The site on this ester cyclase from Archangiaceae posed a problem of mixed chemistry: a binder had to cover aliphatic and aromatic side chains on a set of strands while accommodating the acidic groups among them. The starting design was a helical minibinder of 89 residues. All structures and effects on binding were computed in silico rather than measured.

Target: MANLKQAARRLVEEVYGQGRVEVLDELCHPGYVGHDPLVGDADLSGVKAYVRLLRACFPNLEARILGLYVDGDTTITWWRMEGNLARRLLDVEPRGQRVRMEGITLSQFEDGKLVEDMSEWDTFGYLQQLGLVQPLGSLGRPSEAGDIPETSQA

Starting design: MAELTEEEQKIVKKALKIYRKFYKIMKKFNSERAKAVLRKMSKWHKYNLVLVYYLNTKERGVLSYKSIRELLNDVLEFMEEIEEEIEEE

Backbone model:
């Protein structure tokens, strides 16, 4: 019988932190679905592809668990990943910029196999570090009557 | 910006159900660290709802402070309506 804390730890540290995507086959139910606010919904092959993309773009990616909680067949993992951008990502040219990703994932298990992940993470901070979104404080303009042209930038 | 469409409402409802699962579980833990998780999650959840909305609709306009703030308010108002329906459970 698999330890749910250990399974959640392997997901963060081995899969993401070491790029060992084959571990997903050990941890996951074949019908696995992951939900992410930026990446969207993914099945098992989609998560493998995403991990490979992250490792290619951040070859020195480090993943750490900041907190891990268990309630029945559910875990909640508070994680942090950090790395330096080494390949083009989202049309951002690599300049070696250090990027920190921090989030919380709820993982649901059935018979010791991971069936579903739901993530909430600092997607705006991530995009700000990549230069794709301005800090909210820098946009302190008053609201105008709902008039935003299709091509306008803030 | 228009009122939430039926498709947008489905996106918000899904995200709210996910958020409530997090909240329900995390509130069982009574530690300073678990409270910190809830505070971070609440902040991220609000902005992630705006992001999910933009990424799952055809109208991906320019992300700006004004647009993001207005959309967040619309989403929060809809969440309040849904929360009243859910609390009877």
């Amino acid at each position: 019988m698999a330890n749910l804390k250990q399974a959640a730890r392997r997901l963060v540290e081995e899969v993401y932190g070491q790029g060992r995507v084959e571990v997903l086959d050990e941890l996951c139910h074949p019908g696995y679905v992951g939900h992410d606010p930026l990446v969207g919904d993914a099945d098992l092959s989609g998560v493998k592809a995403y991990v490979r993309l992250l490792r290619a773009c951040f070859p020195n990616l480090e993943a750490r668990i900041l907190g891990l909680y268990v309630d029945g067949d559910t875990t909640i993992t508070w994680w942090r990943m950090e790395g330096n951008l080494a390949r083009r990502l989202l049309d951002v040219e690599p300049r070696g910029q250090r990027v920190r990703m921090e989030g919380i994932t709820l993982s649901q298990f059935e018979d010791g196999k991971l069936v579903e992940d739901m993530s909430e993470w600092d997607t705006f901070g991530y995009l700000q570090q990549l230069g794709l979104v301005q800090p909210l404080g820098s946009l302190g303009r008053p609201s105008e009557a709902g008039d935003i042209p299709e091509t306008s930038q803030a | 910006m228009a009122e939430l469409t039926e498709e947008e409402q489905k996106i918000v409802k899904k995200a709210l159900k996910i958020y409530r699962k997090f909240y329900k579980i995390m509130k069982k833990f009574n530690s300073e660290r678990a409270k910190a998780v809830l505070r971070k999650m609440s902040k991220w959840h609000k902005y992630n709802l705006v992001l999910v909305y933009y990424l799952n609709t055809k109208e991906r306009g320019v992300l700006s402070y004004k647009s993001i703030r207005e959309l967040l308010n619309d989403v929060l108002e809809f969440m309040e309506e849904i929360e009243e329906e859910i609390e009877e459970e």

Each variant was built from the incumbent, the best design up to that point, and compared with it. Replacements always refer to binder residues.

## Variant 1: W44Y and Y65E

Predicted affinity decreased sharply with W44Y and Y65E. W44, in helix 2, had lain across target E102, G103, I104, W121 and D122, while Y65, in helix 3, had met target L136 and L139. No reliable complex emerged. A carboxylate beside two leucines was a plausible liability, although the two effects could not be separated.

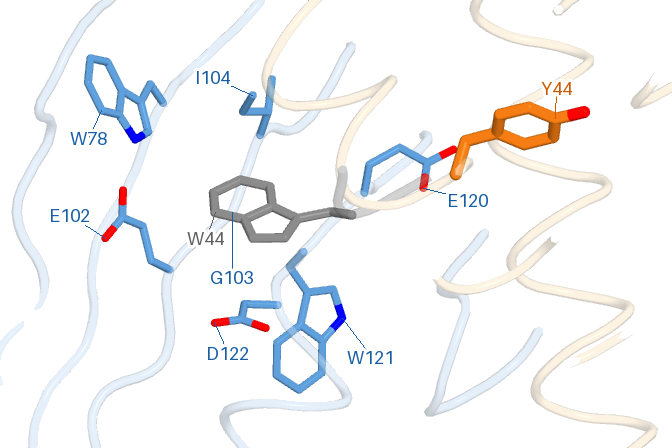
W44Y, with the variant laid onto the earlier pose near target E102, I104 and W121 (old side chain gray, new orange, target residues blue). These views use one predicted model apiece and draw its polar contacts as dashes; the description keeps to bonds found in a majority of the models.

## Variant 2: A34R and K40Q

A34R with K40Q was predicted to be strongly damaging. In helix 2, A34 had only grazed target Y69, whereas K40 had rested against target W78 and formed a salt bridge with target E102. Neutral glutamine could not preserve that charge pair, and arginine may have crowded its surroundings, but the binder's placement was too uncertain to tell.

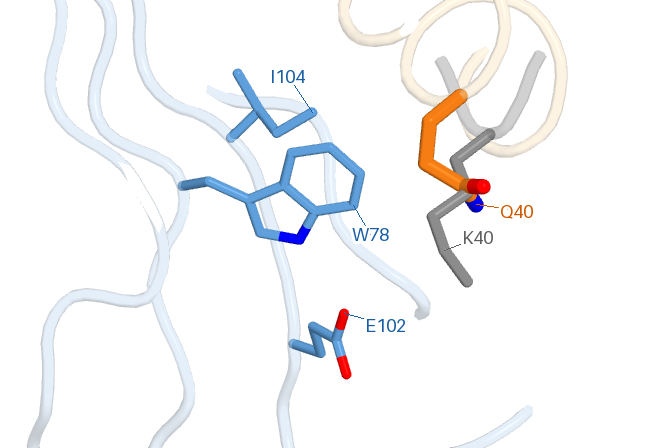
K40Q beside target W78, E102 and I104.

## Variant 3: W44N and V62S

Combining W44N and V62S greatly decreased predicted affinity. No dependable binding mode was found. Because the loop residue V62 had made no consistent target contact, the likelier cause was the exchange of a broad aromatic ring at position 44 for a small amide.

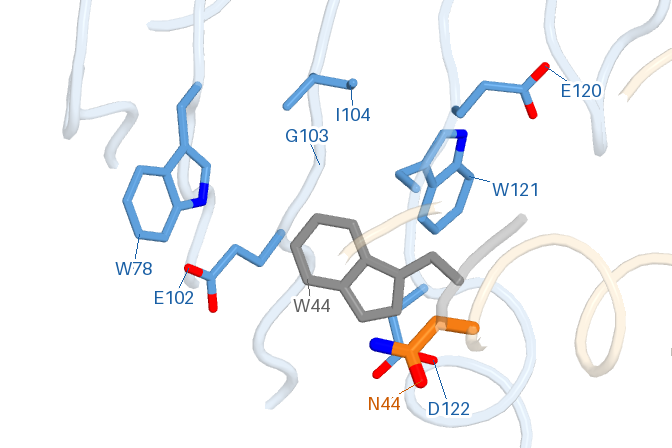
W44N near target E102, I104 and W121.

## Variant 4: A15I and K40G

The pair A15I and K40G was predicted to be severely damaging. A15, in helix 1, had been at the edge of contact with target E120. Glycine removed the side chain that had reached target W78 and E102, and it generally destabilizes helices. With the complex unresolved, crowding by isoleucine also remained possible.

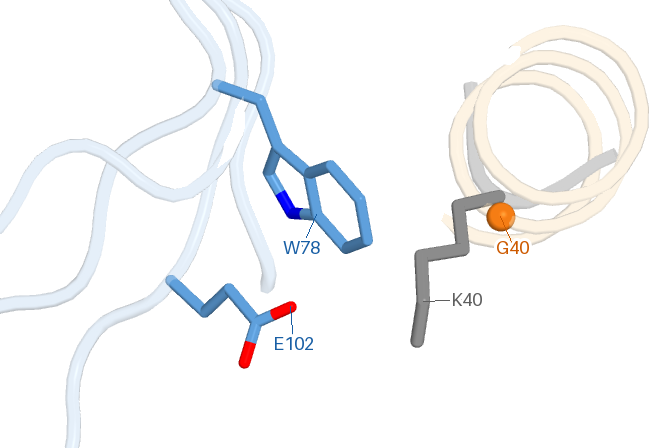
K40G beside target W78 and E102.

## Variant 5: I18K and L51F

With I18K and L51F, predicted affinity decreased. The binder shifted, and in helix 1 the nonpolar contact of I18 with target M118 gave way to one between K18 and target H35. In helix 2, L51 had fitted against target L38, T123 and F124, but F51 reached only target L127. Binder F22 also lost target T105. Either replacement may have loosened the hydrophobic fit.

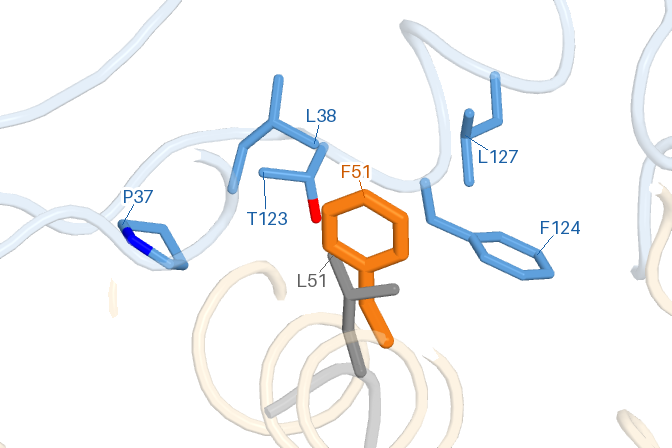
L51F among target L38, T123, F124 and L127.

## Variant 6: W44F and V62T

W44F together with V62T was predicted to be damaging. F44 retained all of tryptophan's partners and added target E120, while T62, like valine, had no lasting contact. As the binder moved, its I68 gained target I148 and its F22 lost target T105. These contacts did not clearly explain the decrease.

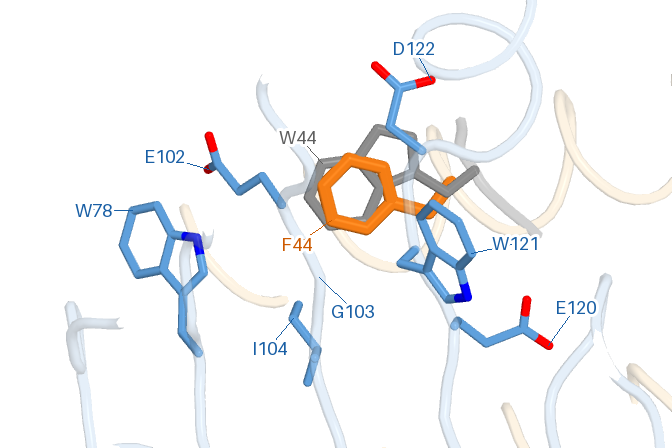
W44F near target E102, I104, E120 and W121.

## Variant 7: F22Y and Y65E

A large decrease in predicted affinity followed F22Y and Y65E. F22, in helix 1, had occupied a largely nonpolar patch formed by target I76, I104, T105, L106 and M118. The variant could not be placed reliably. Both replacements brought polar groups to hydrophobic surfaces, where shedding water would presumably have been costly.

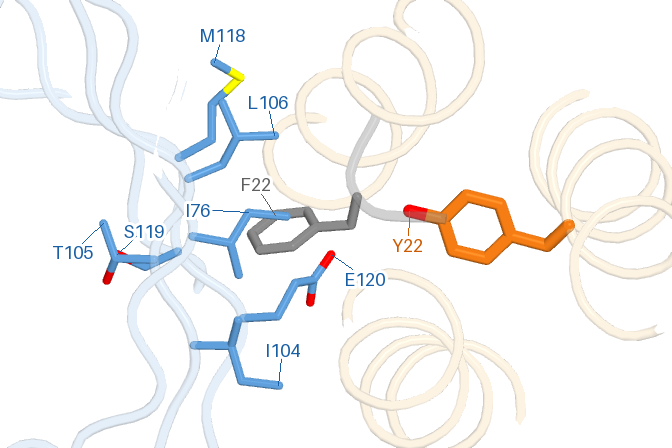
F22Y, with the variant laid onto the earlier pose near target I76, I104, L106 and M118.

## Variant 8: A36K and H45A

Predicted affinity increased with A36K and H45A, both in helix 2. A36 had lacked a regular partner, whereas K36 lay against target W78, whose ring suits the long aliphatic stem of lysine. H45 had hydrogen-bonded to target E120; A45 stayed against it and bonded through the backbone instead. The binder resettled, bringing its N48 into closer contact with target T123. The added lysine contact or the smaller residue at 45 may have helped, and both were carried forward in the new incumbent.

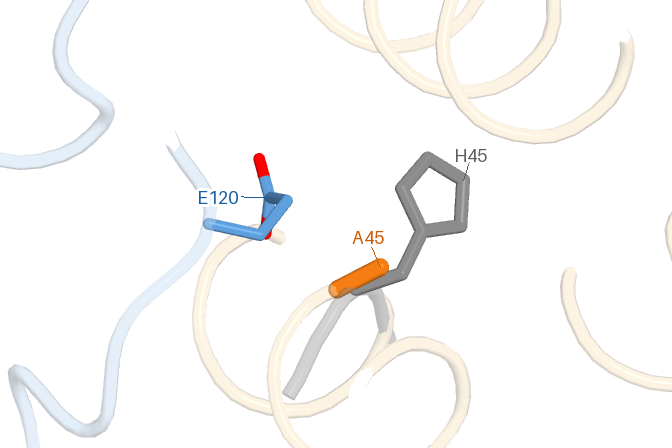
H45A beside target E120.

## Variant 9: K40R and N48V

K40R plus N48V was predicted to be highly damaging. N48, in helix 2, had formed hydrogen bonds with target E120, T123 and the backbone of W121, which the side chain of valine could not supply. Arginine at least preserved the charge facing target E102. Loss of the amide was thus the more plausible cause, though no credible complex was available to confirm it.

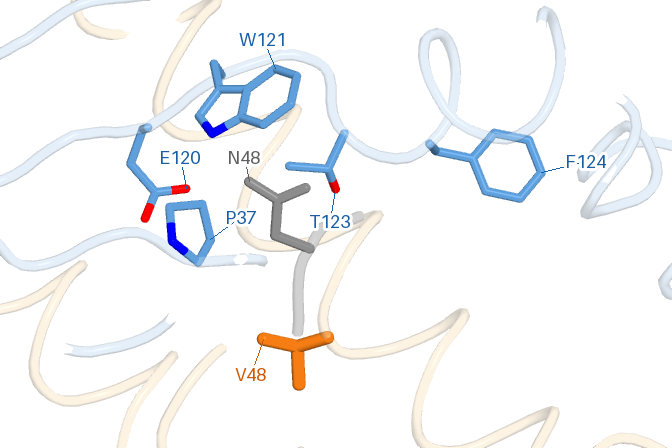
N48V, with the variant laid onto the earlier pose near target E120, W121 and T123.

## Variant 10: M41Y and W44R

Introducing M41Y and W44R decreased predicted affinity steeply. In the incumbent, M41 had touched target E120, one helical turn from W44. The new arrangement was poorly defined. Despite the nearby target acids, flexible arginine may have been a poor substitute for a ring, and the contribution of Y41 was unknown.

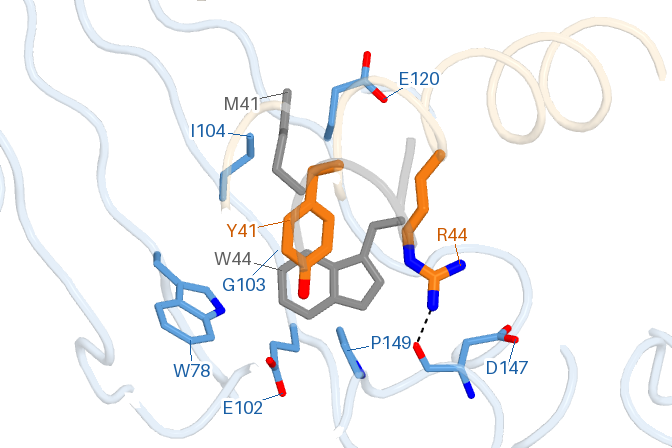
W44R and M41Y near target E102, I104 and E120.

## Variant 11: M26P and L63M

M26P and L63M were jointly predicted to be very damaging. M26 had met target Y69 and I76, while the loop residue L63 had merely brushed target D147 through E150. No clear binding geometry resulted. Proline lacks a backbone amide hydrogen and may have distorted the end of helix 1.

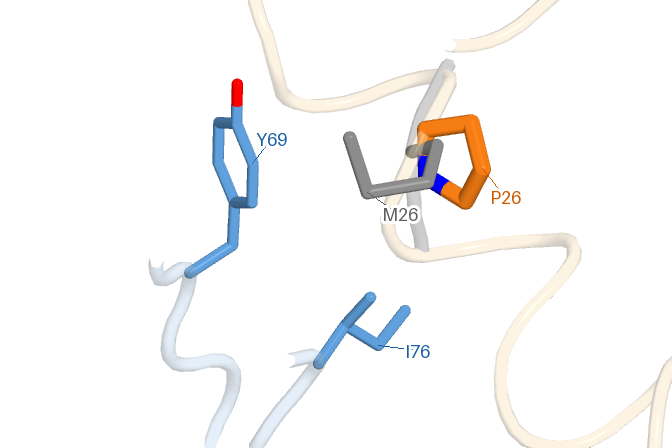
M26P, with the variant laid onto the earlier pose near target Y69 and I76.

## Variant 12: M26V and Y47L

Predicted affinity fell substantially with M26V and Y47L. The shorter V26 kept target I76 but exchanged target Y69 for L106. In helix 2, Y47 had lain against target L136, whereas L47 hardly reached it or target F124. Binder F22 lost target I76, and binder R33 lost target W78 and its hydrogen bond to the backbone of target L66. New contacts from binder F29 and R33 to target residues 69 to 71 apparently did not compensate.

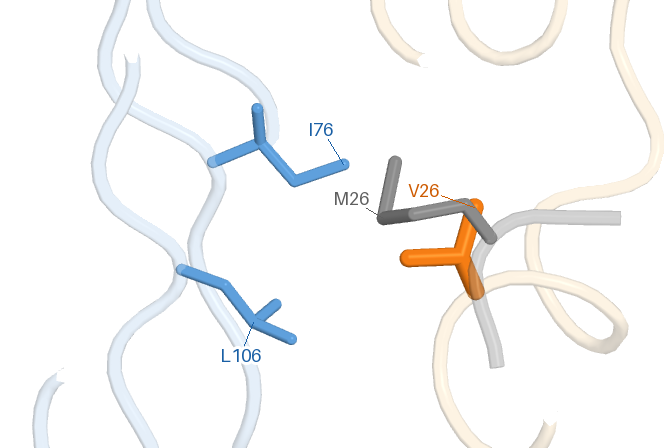
M26V near target I76 and L106, with the old binder laid onto the new pose.

## Variant 13: F29I and W44E

The combination of F29I and W44E was predicted to be strongly damaging. F29, in the loop after helix 1, had leaned against target Y69. Both replacements removed aromatic rings, and E44 risked repulsion from target E102 and D122. This remained an inference, since the binder's position was indeterminate.

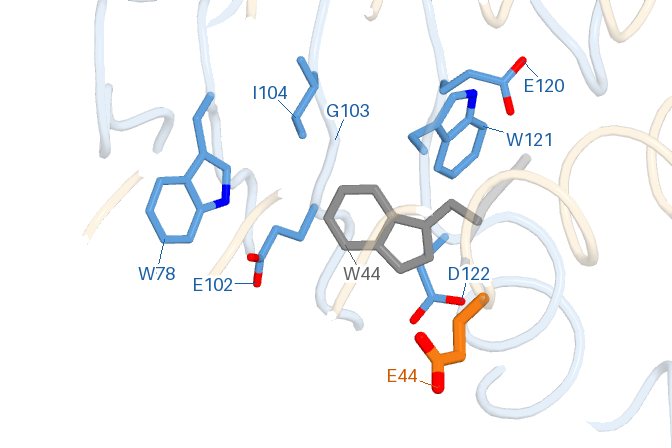
W44E, with the variant laid onto the earlier pose near target E102, E120 and D122.

## Variant 14: W44F and Y65E

W44F with Y65E caused a large decrease in predicted affinity. Y65 had contacted target L139 in the incumbent, and the variant gave no trustworthy complex. W44F had still allowed a defined interface in variant 6, albeit in an earlier background, which added to the suspicion against glutamate at 65.

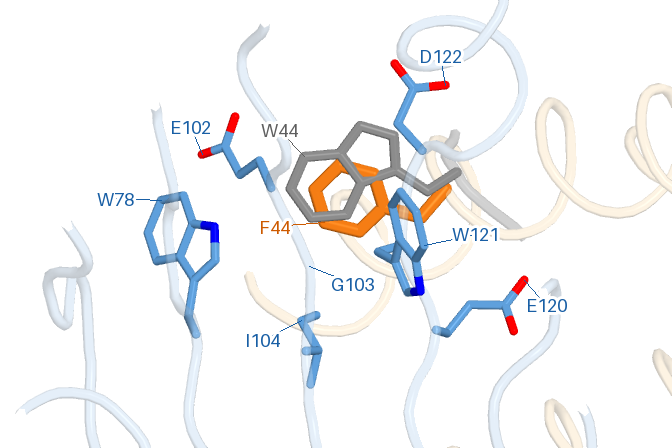
W44F near target E102, I104, W121 and D122.

## Variant 15: M41F and W44Y

M41F with W44Y was predicted to be highly advantageous. F41 kept methionine's contact with target E120 and added target I104. Y44 gave up I104 but retained tryptophan's other partners, gained target E120 and formed a hydrogen bond with target E102. Elsewhere, binder A34 gained target Y69 and binder F22 lost target I104.

The two rings appeared to divide the work, with phenylalanine covering nonpolar surface and tyrosine offering a hydroxyl to a carboxylate. Neither was tested alone, and variant 1 had shown that Y44 did not suffice in every context. This variant became the incumbent.

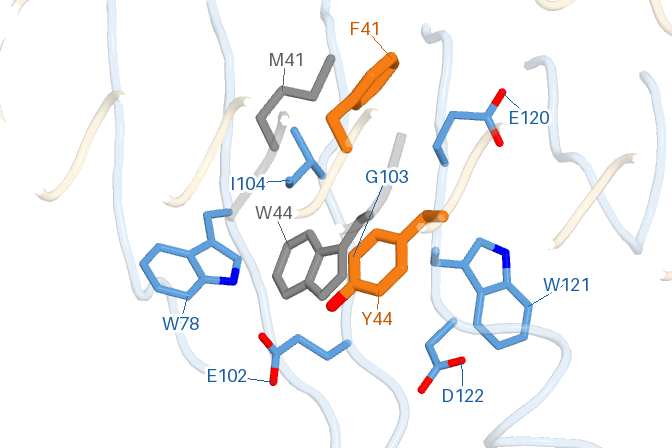
W44Y and M41F near target E102, I104, E120 and W121.

## Variant 16: F22Y and A34E

For F22Y and A34E, predicted affinity decreased greatly. Y22 left target I76 for target L106 and M118, while E34 maintained alanine's contact with target Y69. The binder shifted, and its K14 lost a hydrogen bond to target H35, although its K21 gained a salt bridge with target E116. As in variant 7, a hydroxyl at 22 may have suited the nonpolar patch poorly, but E34 could also have contributed.

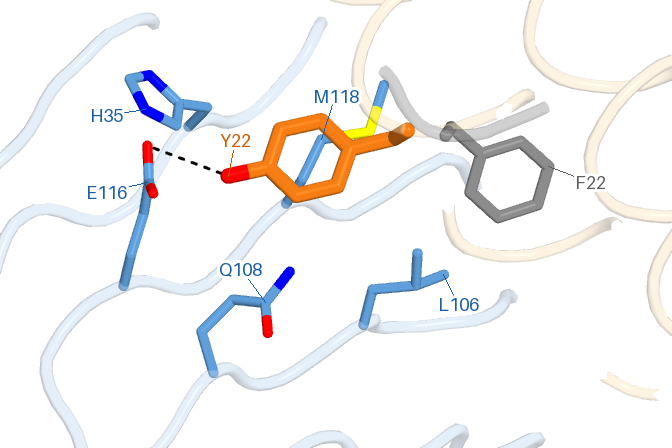
F22Y near target L106, E116 and M118, with the old binder laid onto the new pose.

## The resulting design

Variant 15 was the best overall. It carried A36K, M41F, W44Y and H45A, and its predicted affinity was far above that of the starting design.

Final design: MAELTEEEQKIVKKALKIYRKFYKIMKKFNSERAKKVLRKFSKYAKYNLVLVYYLNTKERGVLSYKSIRELLNDVLEFMEEIEEEIEEE

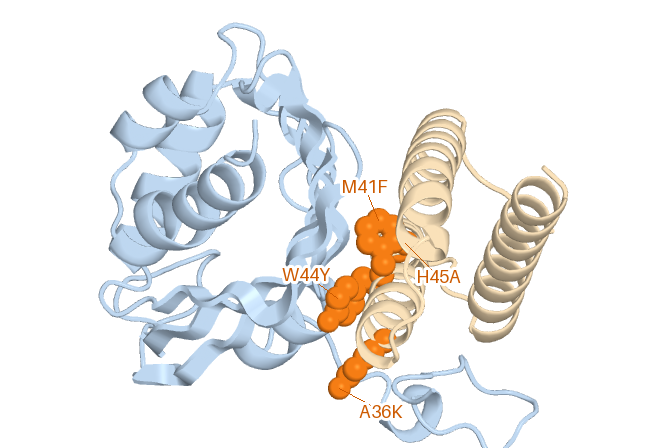
The final complex, with the target in pale blue, the binder in pale orange and side chains that differ from the start as orange spheres.

Although paired replacements left individual contributions uncertain, the predictions favored an interface centered on helix 2. There, F41 covered target I104, Y44 bonded to target E102, small A45 sat against target E120, and the N48 amide linked target E120, W121 and T123. K36 and K40 flanked target W78, with K40 also pairing with target E102.

Around this center, the predictions favored nonpolar I18, F22 and M26 against target M118, I76 and Y69, with Y47 and L51 over target F124 and Y65 beside target L139. They argued against small or charged residues at 44, glutamate at 65, tyrosine at 22, proline or valine at 26, and loss of the charge at 40 or the amide at 48.